Mutating a minibinder against ribonuclease VapC

The target was ribonuclease VapC from Comamonadaceae: MILLPDSSVWIDASRGATTSATRFMADRDEQEEIATTGIIFQEVLQGIRHEAQYEVMRERMWCTLILEPRELSTYEIAAQLHRRARQKGLTIRSANDCLIAAIALEHGALLVHNDRDFLALAEIEPALLVYPGRAH

The starting binder was a 72-residue minibinder: LDEELLSPEEREILERVKRRLFRRYWKIVIDAGDEGGELSEEWLDEVWADHKREVEVEAAEEIARYRRRRRR

Predicted complex (target, then binder):
């Protein structure tokens, strides 16, 4: 399984903060790869003010599997997710969340998050794997 | 390891070692936080430095083993 932590999970884990998401990441099988995407990379790094902390976080993220959008169709999947959410009356507050979800879908990654927008997206698209997951 | 001198196959070995060992590093940091202590910046720097040394040692060993098999 490929594990894709979102920006908040990256930040919490780097500080040793204990959340359900960071504990879940730590307890997974060592054979499961940790990944990131360019979007998450940008979101994490742009929030770091201290130069030394920036450099170390950049090095850490480069040690993981890098998931890229395969083609223009990845962006279309993201657009369709947003449109489908709106049609069901659900507000997705970040366009980035839809693109992250589309990348996770096309790579079969488990999206580890602390953002209820990803729960809403998983209701719309059952193939999207998330932790924490949907209510049963 | 001089990364500019690695063949594509040797670079892939290095990248696999990096990914494998990153899980171990991450777990060490999270487990230390779970114990309720404050994680000093100095301690975090040391753990990361130790991790990078471990990656270099393991990657060098695997690359040397790969090179021996190719020479026969």
């Amino acid at each position: 399984m490929i594990l894709l932590p979102d920006s908040s999970v990256w930040i919490d884990a780097s500080r040793g903060a204990t959340t359900s998401a960071t504990r879940f990441m730590a307890d997974r099988d060592e054979q499961e790869e940790i990944a990131t995407t360019g979007i998450i990379f940008q979101e994490v790094l742009q929030g770091i003010r201290h130069e030394a902390q920036y450099e170390v976080m950049r090095e850490r993220m480069w040690c993981t599997l890098i998931l890229e959008p395969r083609e223009l169709s990845t962006y279309e999947i993201a657009a369709q997710l947003h449109r489908r959410a709106r049609q069901k009356g659900l507000t997705i507050r970040s366009a980035n969340d839809c693109l992250i979800a589309a990348i996770a879908l096309e790579h079969g990654a488990l999206l580890v998050h602390n953002d209820r927008d990803f729960l809403a997206l998983a209701e719309i698209e059952p193939a999207l794997l998330v932790y924490p997951g949907r209510a049963h | 390891l001089d990364e500019e001198l690695l063949s594509p196959e040797e670079r892939e070995i290095l990248e696999r070692v990096k990914r494998r060992l990153f899980r171990r590093y991450w777990k060490i940091v999270i487990d230390a936080g779970d114990e309720g202590g404050e994680l000093s910046e100095e301690w975090l720097d040391e753990v990361w430095a130790d991790h990078k040394r471990e990656v270099e040692v393991e990657a060098a060993e695997e690359i040397a083993r790969y090179r021996r098999r190719r020479r026969r």

All structures and outcomes described here were predicted by a model, and none was tested experimentally.

Design 1 carried the binder mutations R19→V, R23→E and K52→Q, and was predicted to fall far short of the reference, meaning the best design so far, here the starting binder. Binder R19 and K52 had formed salt bridges with target E33 and E59 respectively, while binder R23 had hydrogen-bonded to the target backbone at M25, R28, D29 and E32. The variant could not be placed reliably. Removing positive charge beside acidic target residues plausibly hurt, but no single mutation could be blamed.

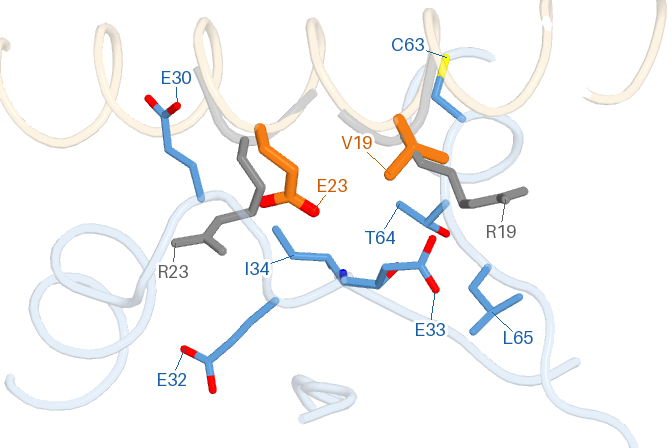
Binder R23→E and R19→V, overlaid on the earlier pose near target E32, E33 and T64, with old side chains gray, new ones orange and target residues blue. The close-ups each come from a single predicted structure, whose polar contacts are dashed; a bond that most other predictions lack is treated as absent in the text.

After R23→V, K27→Y and L44→Y, design 2 was expected to hold the target much more loosely than the reference. Binder K27 had sat near a like charge, the target's own R23, and binder L44 in helix 2 had only grazed target S14. No dependable pose emerged, although a valine side chain could not have kept the hydrogen bonds of binder R23.

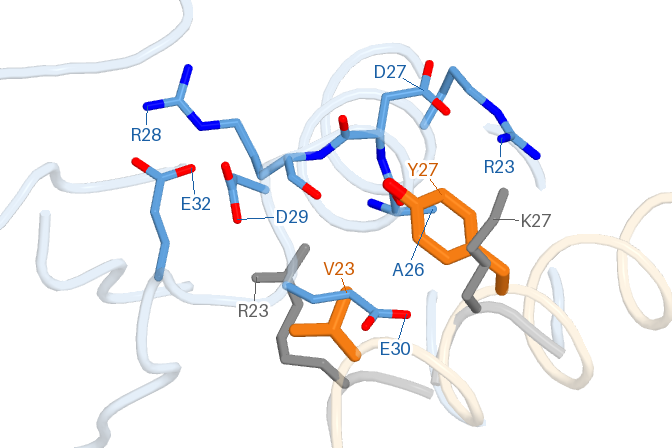
Binder R23→V and K27→Y, overlaid on the earlier pose near target R23, A26, R28 and D29.

With L39→F, E41→P and W48→Y in design 3, predicted affinity was much lower. Binder L39, in a loop, had brushed target R15 and G16. In helix 2, binder E41 had hydrogen-bonded to target Q53, and W48 had lain against target V56, E59, R60 and C63. The new arrangement was uncertain; proline may have disturbed the helix, or the smaller ring may have covered less surface.

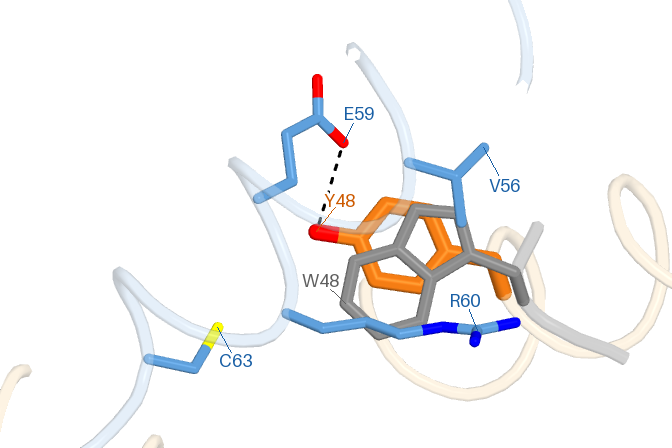
Binder W48→Y beside target V56, E59, R60 and C63.

In design 4, F22→W, modelled engagement with the target faded sharply. Binder F22, in helix 1, had nestled among target W10, I34, R60 and T64. The variant had no trustworthy pose, but the result suggested that this site could not accommodate a larger ring.

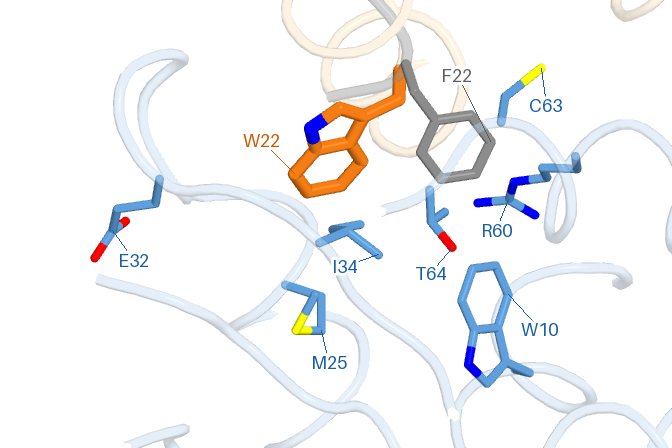
Binder F22→W among target W10, I34, R60 and T64.

Design 5, with R23→S, L39→Y and E41→A, behaved in the model as a weaker binder. Binder S23 lost the arginine's hydrogen bonds to the target backbone, and A41 lost the bond to target Q53. Binder Y39 gained hydrogen bonds to the backbone of target R15 and G16, and binder R24 paired with target E30, but these gains apparently did not cover the losses.

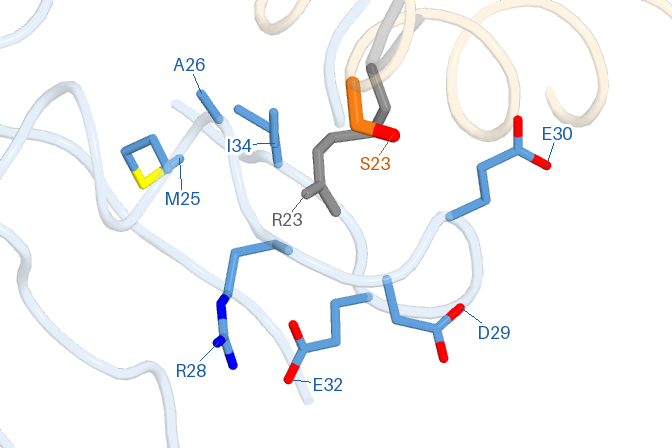
Binder R23→S near target M25, R28, E30 and I34.

Design 6 carried R23→N alone and was predicted to underperform the reference. The asparagine hydrogen-bonded to the backbone of target D29, E30 and E32 and still touched target I34, while binder R24 again paired with target E30. Contact with target M25 and R28 was gone, so a short polar side chain seemed an incomplete substitute despite its hydrogen bonds.

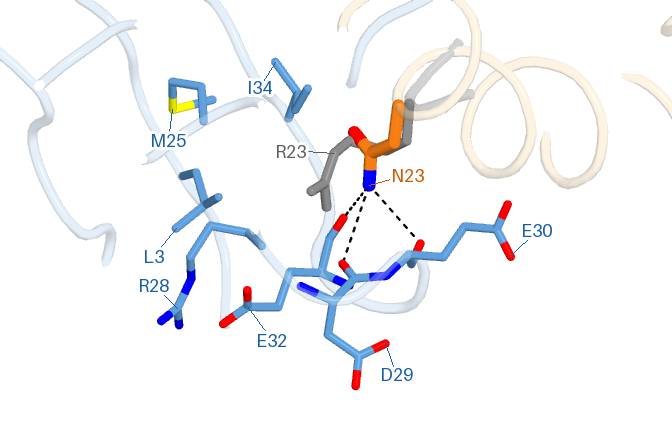
Binder R23→N near target D29, E30, E32 and I34.

After R19→K, design 7 was expected to grip the target more loosely than the reference. Binder R19, in helix 1, had combined its salt bridge to target E33 with packing against target T64 and L65. Lysine kept the charge but gave no reliable pose, hinting that arginine's reach or flat guanidinium group mattered too.

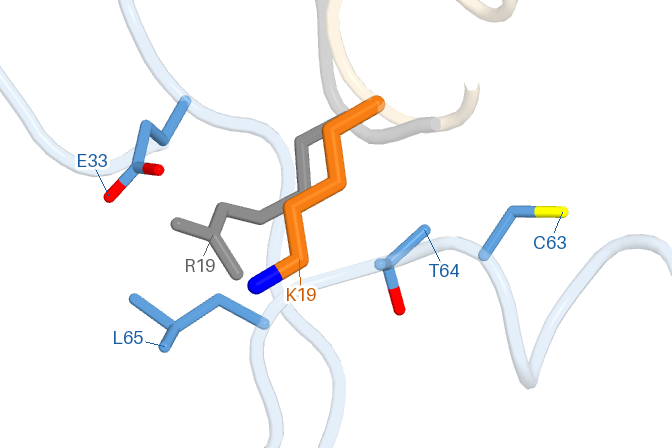
Binder R19→K beside target E33, T64 and L65.

With V29→N in design 8, computed affinity was lower. Binder V29, in helix 1, had only skimmed target A13, S14 and G16, and asparagine likewise skimmed A13 and G16. Binder W26 even gained contacts with target V9, T22 and A26, so the contacts did not explain the decline. Asparagine's low preference for helices was one possible cause.

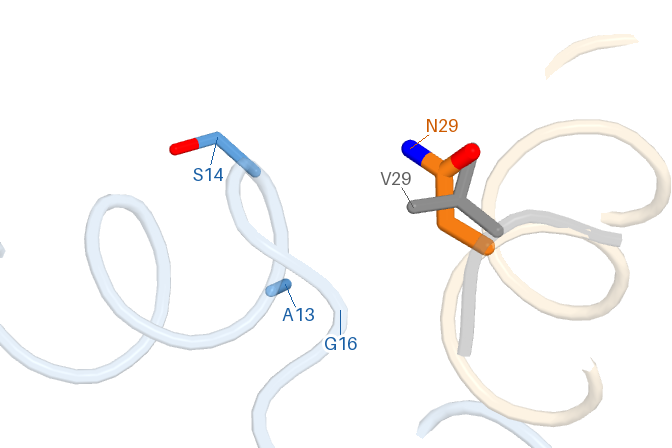
Binder V29→N near target A13, S14 and G16.

In design 9, Y25→H, predicted engagement strengthened, and this design became the reference. Binder Y25, in helix 1, had packed against target R60 and hydrogen-bonded to it, whereas histidine hardly reached it. Binder W26 gained packing with target V9 and A26 and a hydrogen bond to the backbone of target T22. The smaller ring may have let the helix settle differently, but the same W26 gains had appeared in design 8 and could not alone explain the improvement.

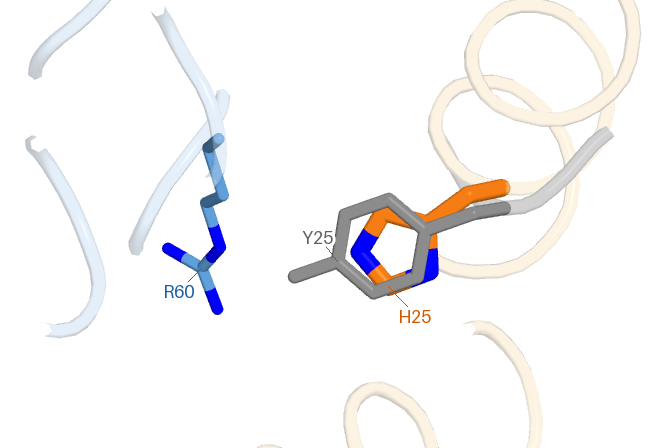
Binder Y25→H beside target R60.

Design 10 added R19→M and behaved in the model as a badly compromised binder. Methionine kept contact with target T64 but lost target L65 and the salt bridge to target E33. Binder F22 also came away from target C63 and T64. A long neutral chain apparently could not anchor this stretch of helix as arginine had.

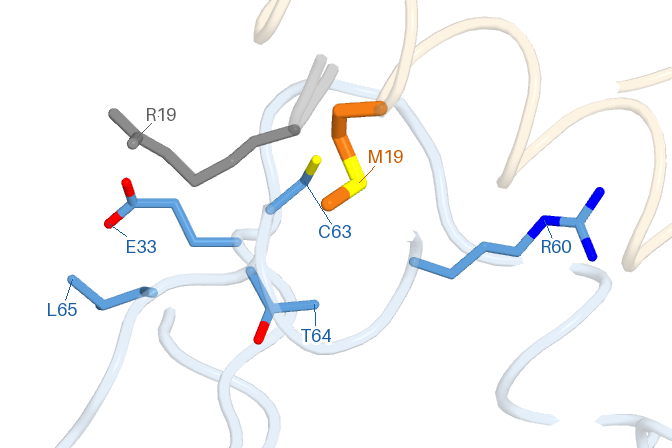
Binder R19→M near target E33, C63, T64 and L65.

Design 11 introduced R23→L and was predicted to outperform the reference, which it replaced, carrying Y25→H along. Leucine gave up all the arginine's hydrogen bonds to the target backbone and rested against target R28 and I34. Binder W48 gained packing with target C63, and binder K52 with target E59, while W26 lost its recent gains. Nonpolar packing on target I34 may have been worth more than hydrogen bonds that required stripping water from a charged group.

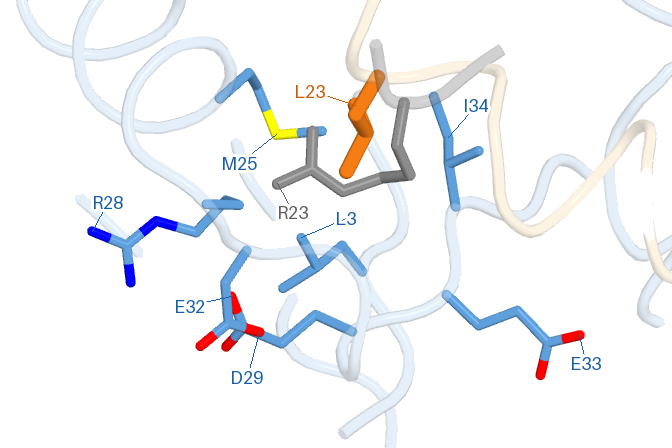
Binder R23→L near target M25, R28, E32 and I34.

After R19→K on this new background, design 12 was expected to hold on far more loosely than the reference. Lysine made only glancing contact with target E33, without the salt bridge or the packing on target T64 and L65. Binder W48 and K52 also lost contacts around target E59. As in design 7, positive charge alone seemed insufficient.

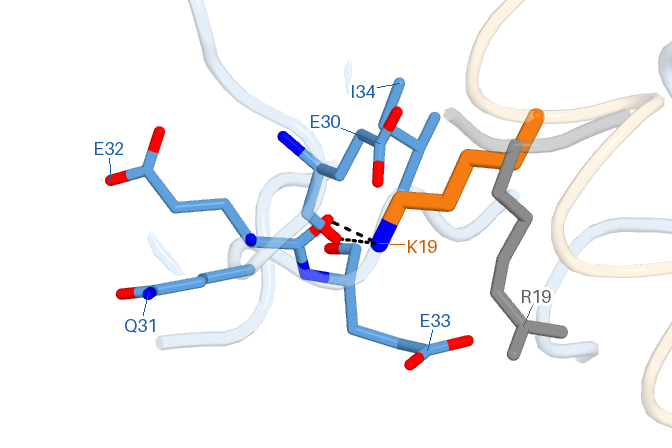
Binder R19→K near target E32, E33 and I34, with the earlier binder overlaid on the new pose.

With K27→R in design 13, predicted affinity was about the same, and the mutation was not kept. Binder K27, in helix 1, had touched target A26 close to the positive target R23. Arginine instead hydrogen-bonded to the backbone of target A26 and R28, and binder D34 gained a bond to target T18. These bonds may merely have replaced similar ones to water.

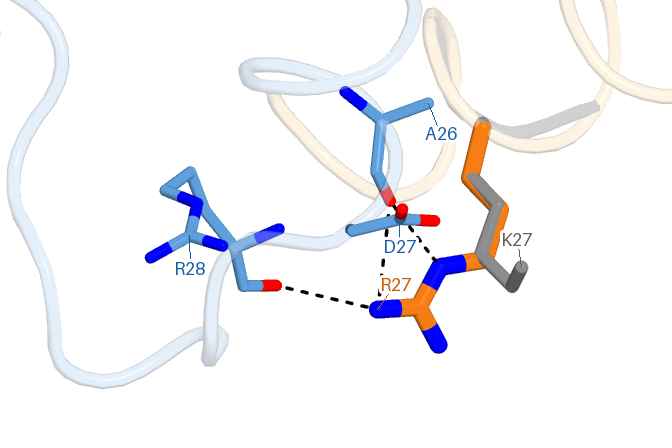
Binder K27→R beside target A26, D27 and R28.

In design 14, with K18→R, L23→A and E41→L, modelled engagement dropped steeply. Binder R18 touched target C63 as lysine had. Binder A23 kept target R28 but no longer reached target I34, and binder L41 lay against target Q53 without a hydrogen bond. Either loss could have mattered, though the mutations were not tested separately.

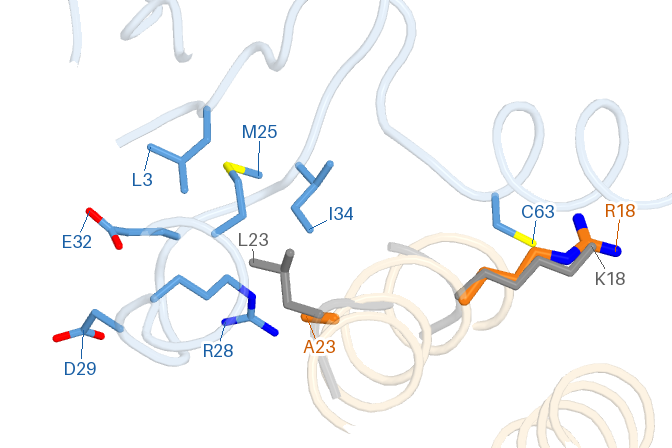
Binder L23→A and K18→R near target R28, I34 and C63.

Design 15, W26→Y, was modelled as a much poorer binder. Binder W26, in helix 1, had occupied a largely hydrophobic site lined by target P5, W10, A13, M25 and I34. The variant found no convincing placement, and tyrosine was probably too small or too polar to stand in for the indole.

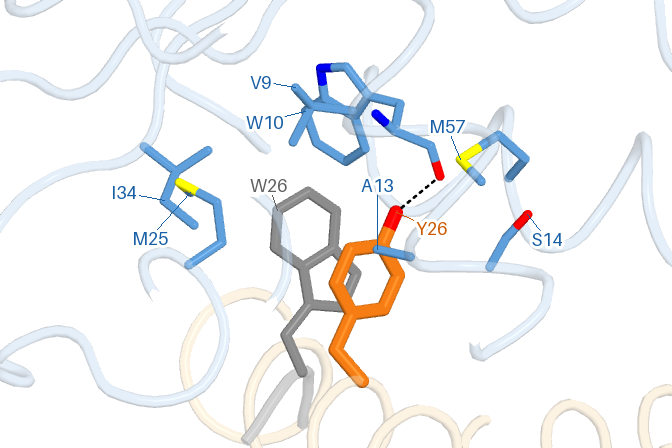
Binder W26→Y among target W10, A13, M25 and I34.

Design 16 combined L21→F, K27→T and D31→G, all in helix 1, and was predicted to trail the reference by a wide margin. Binder L21 had scarcely met target E30, K27 had touched target A26, and D31 had formed a salt bridge with target R23. The new pose was unresolved. Glycine could not supply that bridge and tends to loosen helices, making it a plausible but unproven cause.

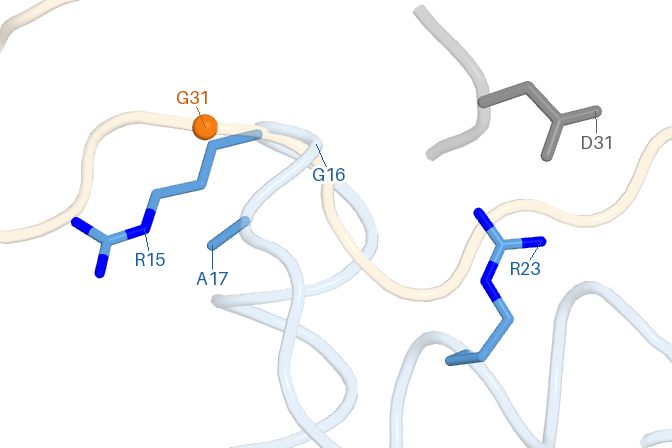
Binder D31→G, overlaid on the earlier pose near target G16, A17 and R23.

After G33→R, design 17 was expected to bind far less tightly than the reference. Binder G33, in helix 1, had lightly touched target loop residues G16 and T18. Arginine packed against target G16, and binder W26 gained contacts, but binder I30, E41 and W48 lost theirs with target A13, Q53 and C63 respectively. The added bulk may have shifted the whole binder.

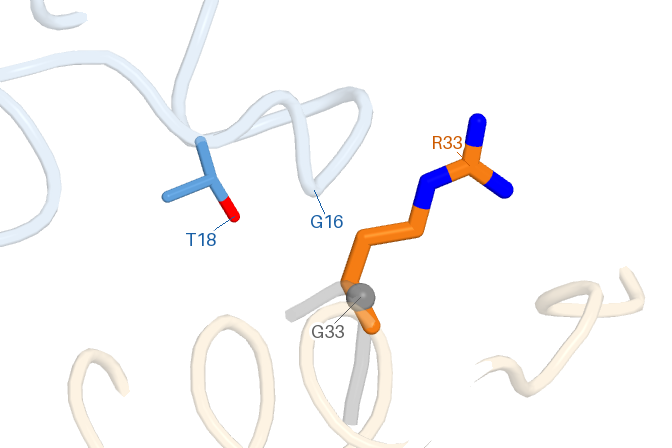
Binder G33→R beside target G16 and T18.

With R20→P, K27→E and D31→L in design 18, computed affinity was much lower. Binder R20 had only brushed target E30, while K27 and D31 had both been near target R23. No pose was reliable enough to interpret. Proline within helix 1 and the removal of the D31 salt bridge were both reasonable suspects.

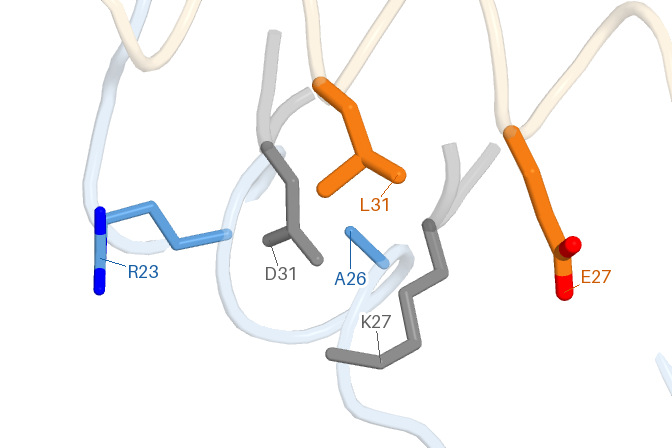
Binder K27→E and D31→L near target R23 and A26.

In design 19, with F22→L, D34→E and H51→F, predicted engagement intensified, and this design became the reference. Binder L22 kept target W10, I34 and C63 while releasing target R60 and T64. Binder E34 retained the salt bridge to target R23 and also lay against target T18. In helix 2, binder H51 had made no lasting contact, whereas F51 reached target C63, which binder W48 no longer touched. A better hydrophobic fit around target C63 was plausible, but the credit could not be divided among the mutations.

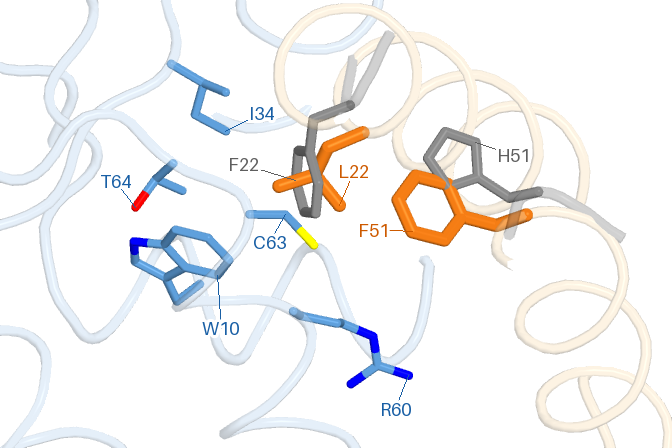
Binder F22→L and H51→F among target W10, I34, R60 and C63.

Design 19 was the best overall, carrying F22→L, R23→L, Y25→H, D34→E and H51→F. It had a confidently modelled interface and was predicted to bind far better than the starting design.

Its sequence was: LDEELLSPEEREILERVKRRLLLRHWKIVIDAGEEGGELSEEWLDEVWADFKREVEVEAAEEIARYRRRRRR

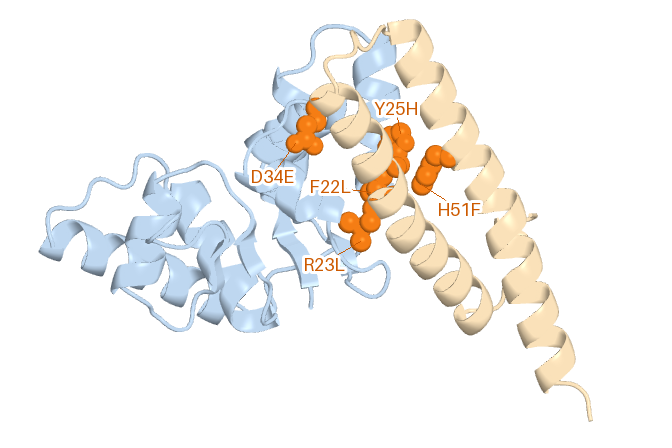
The final complex, with the target pale blue, the binder pale orange and side chains that differ from the start as orange spheres.

The predictions favored a hydrophobic face on binder helix 1: tryptophan at 26 against target W10 and M25, leucines at 22 and 23 against target I34, and I30 against target A13, T22 and A26. On binder helix 2, aromatic W48 and F51 covered the target helix from V56 to C63. Histidine was preferred to tyrosine at binder position 25, for reasons the contacts left unclear.

Around this core, the predictions favored complementary charges, most clearly arginine at binder position 19 opposite target E33. The best design also paired binder D31 and E34 with target R23, binder R24 with target E30 and binder K52 with target E59, and hydrogen-bonded binder E41 to target Q53, though none of these was tested alone. The predictions disfavored lysine or methionine at binder position 19, tryptophan at 22, short polar residues at 23, tyrosine at 26, asparagine at 29 and arginine at 33, as well as combinations that put a new proline or glycine into a helix.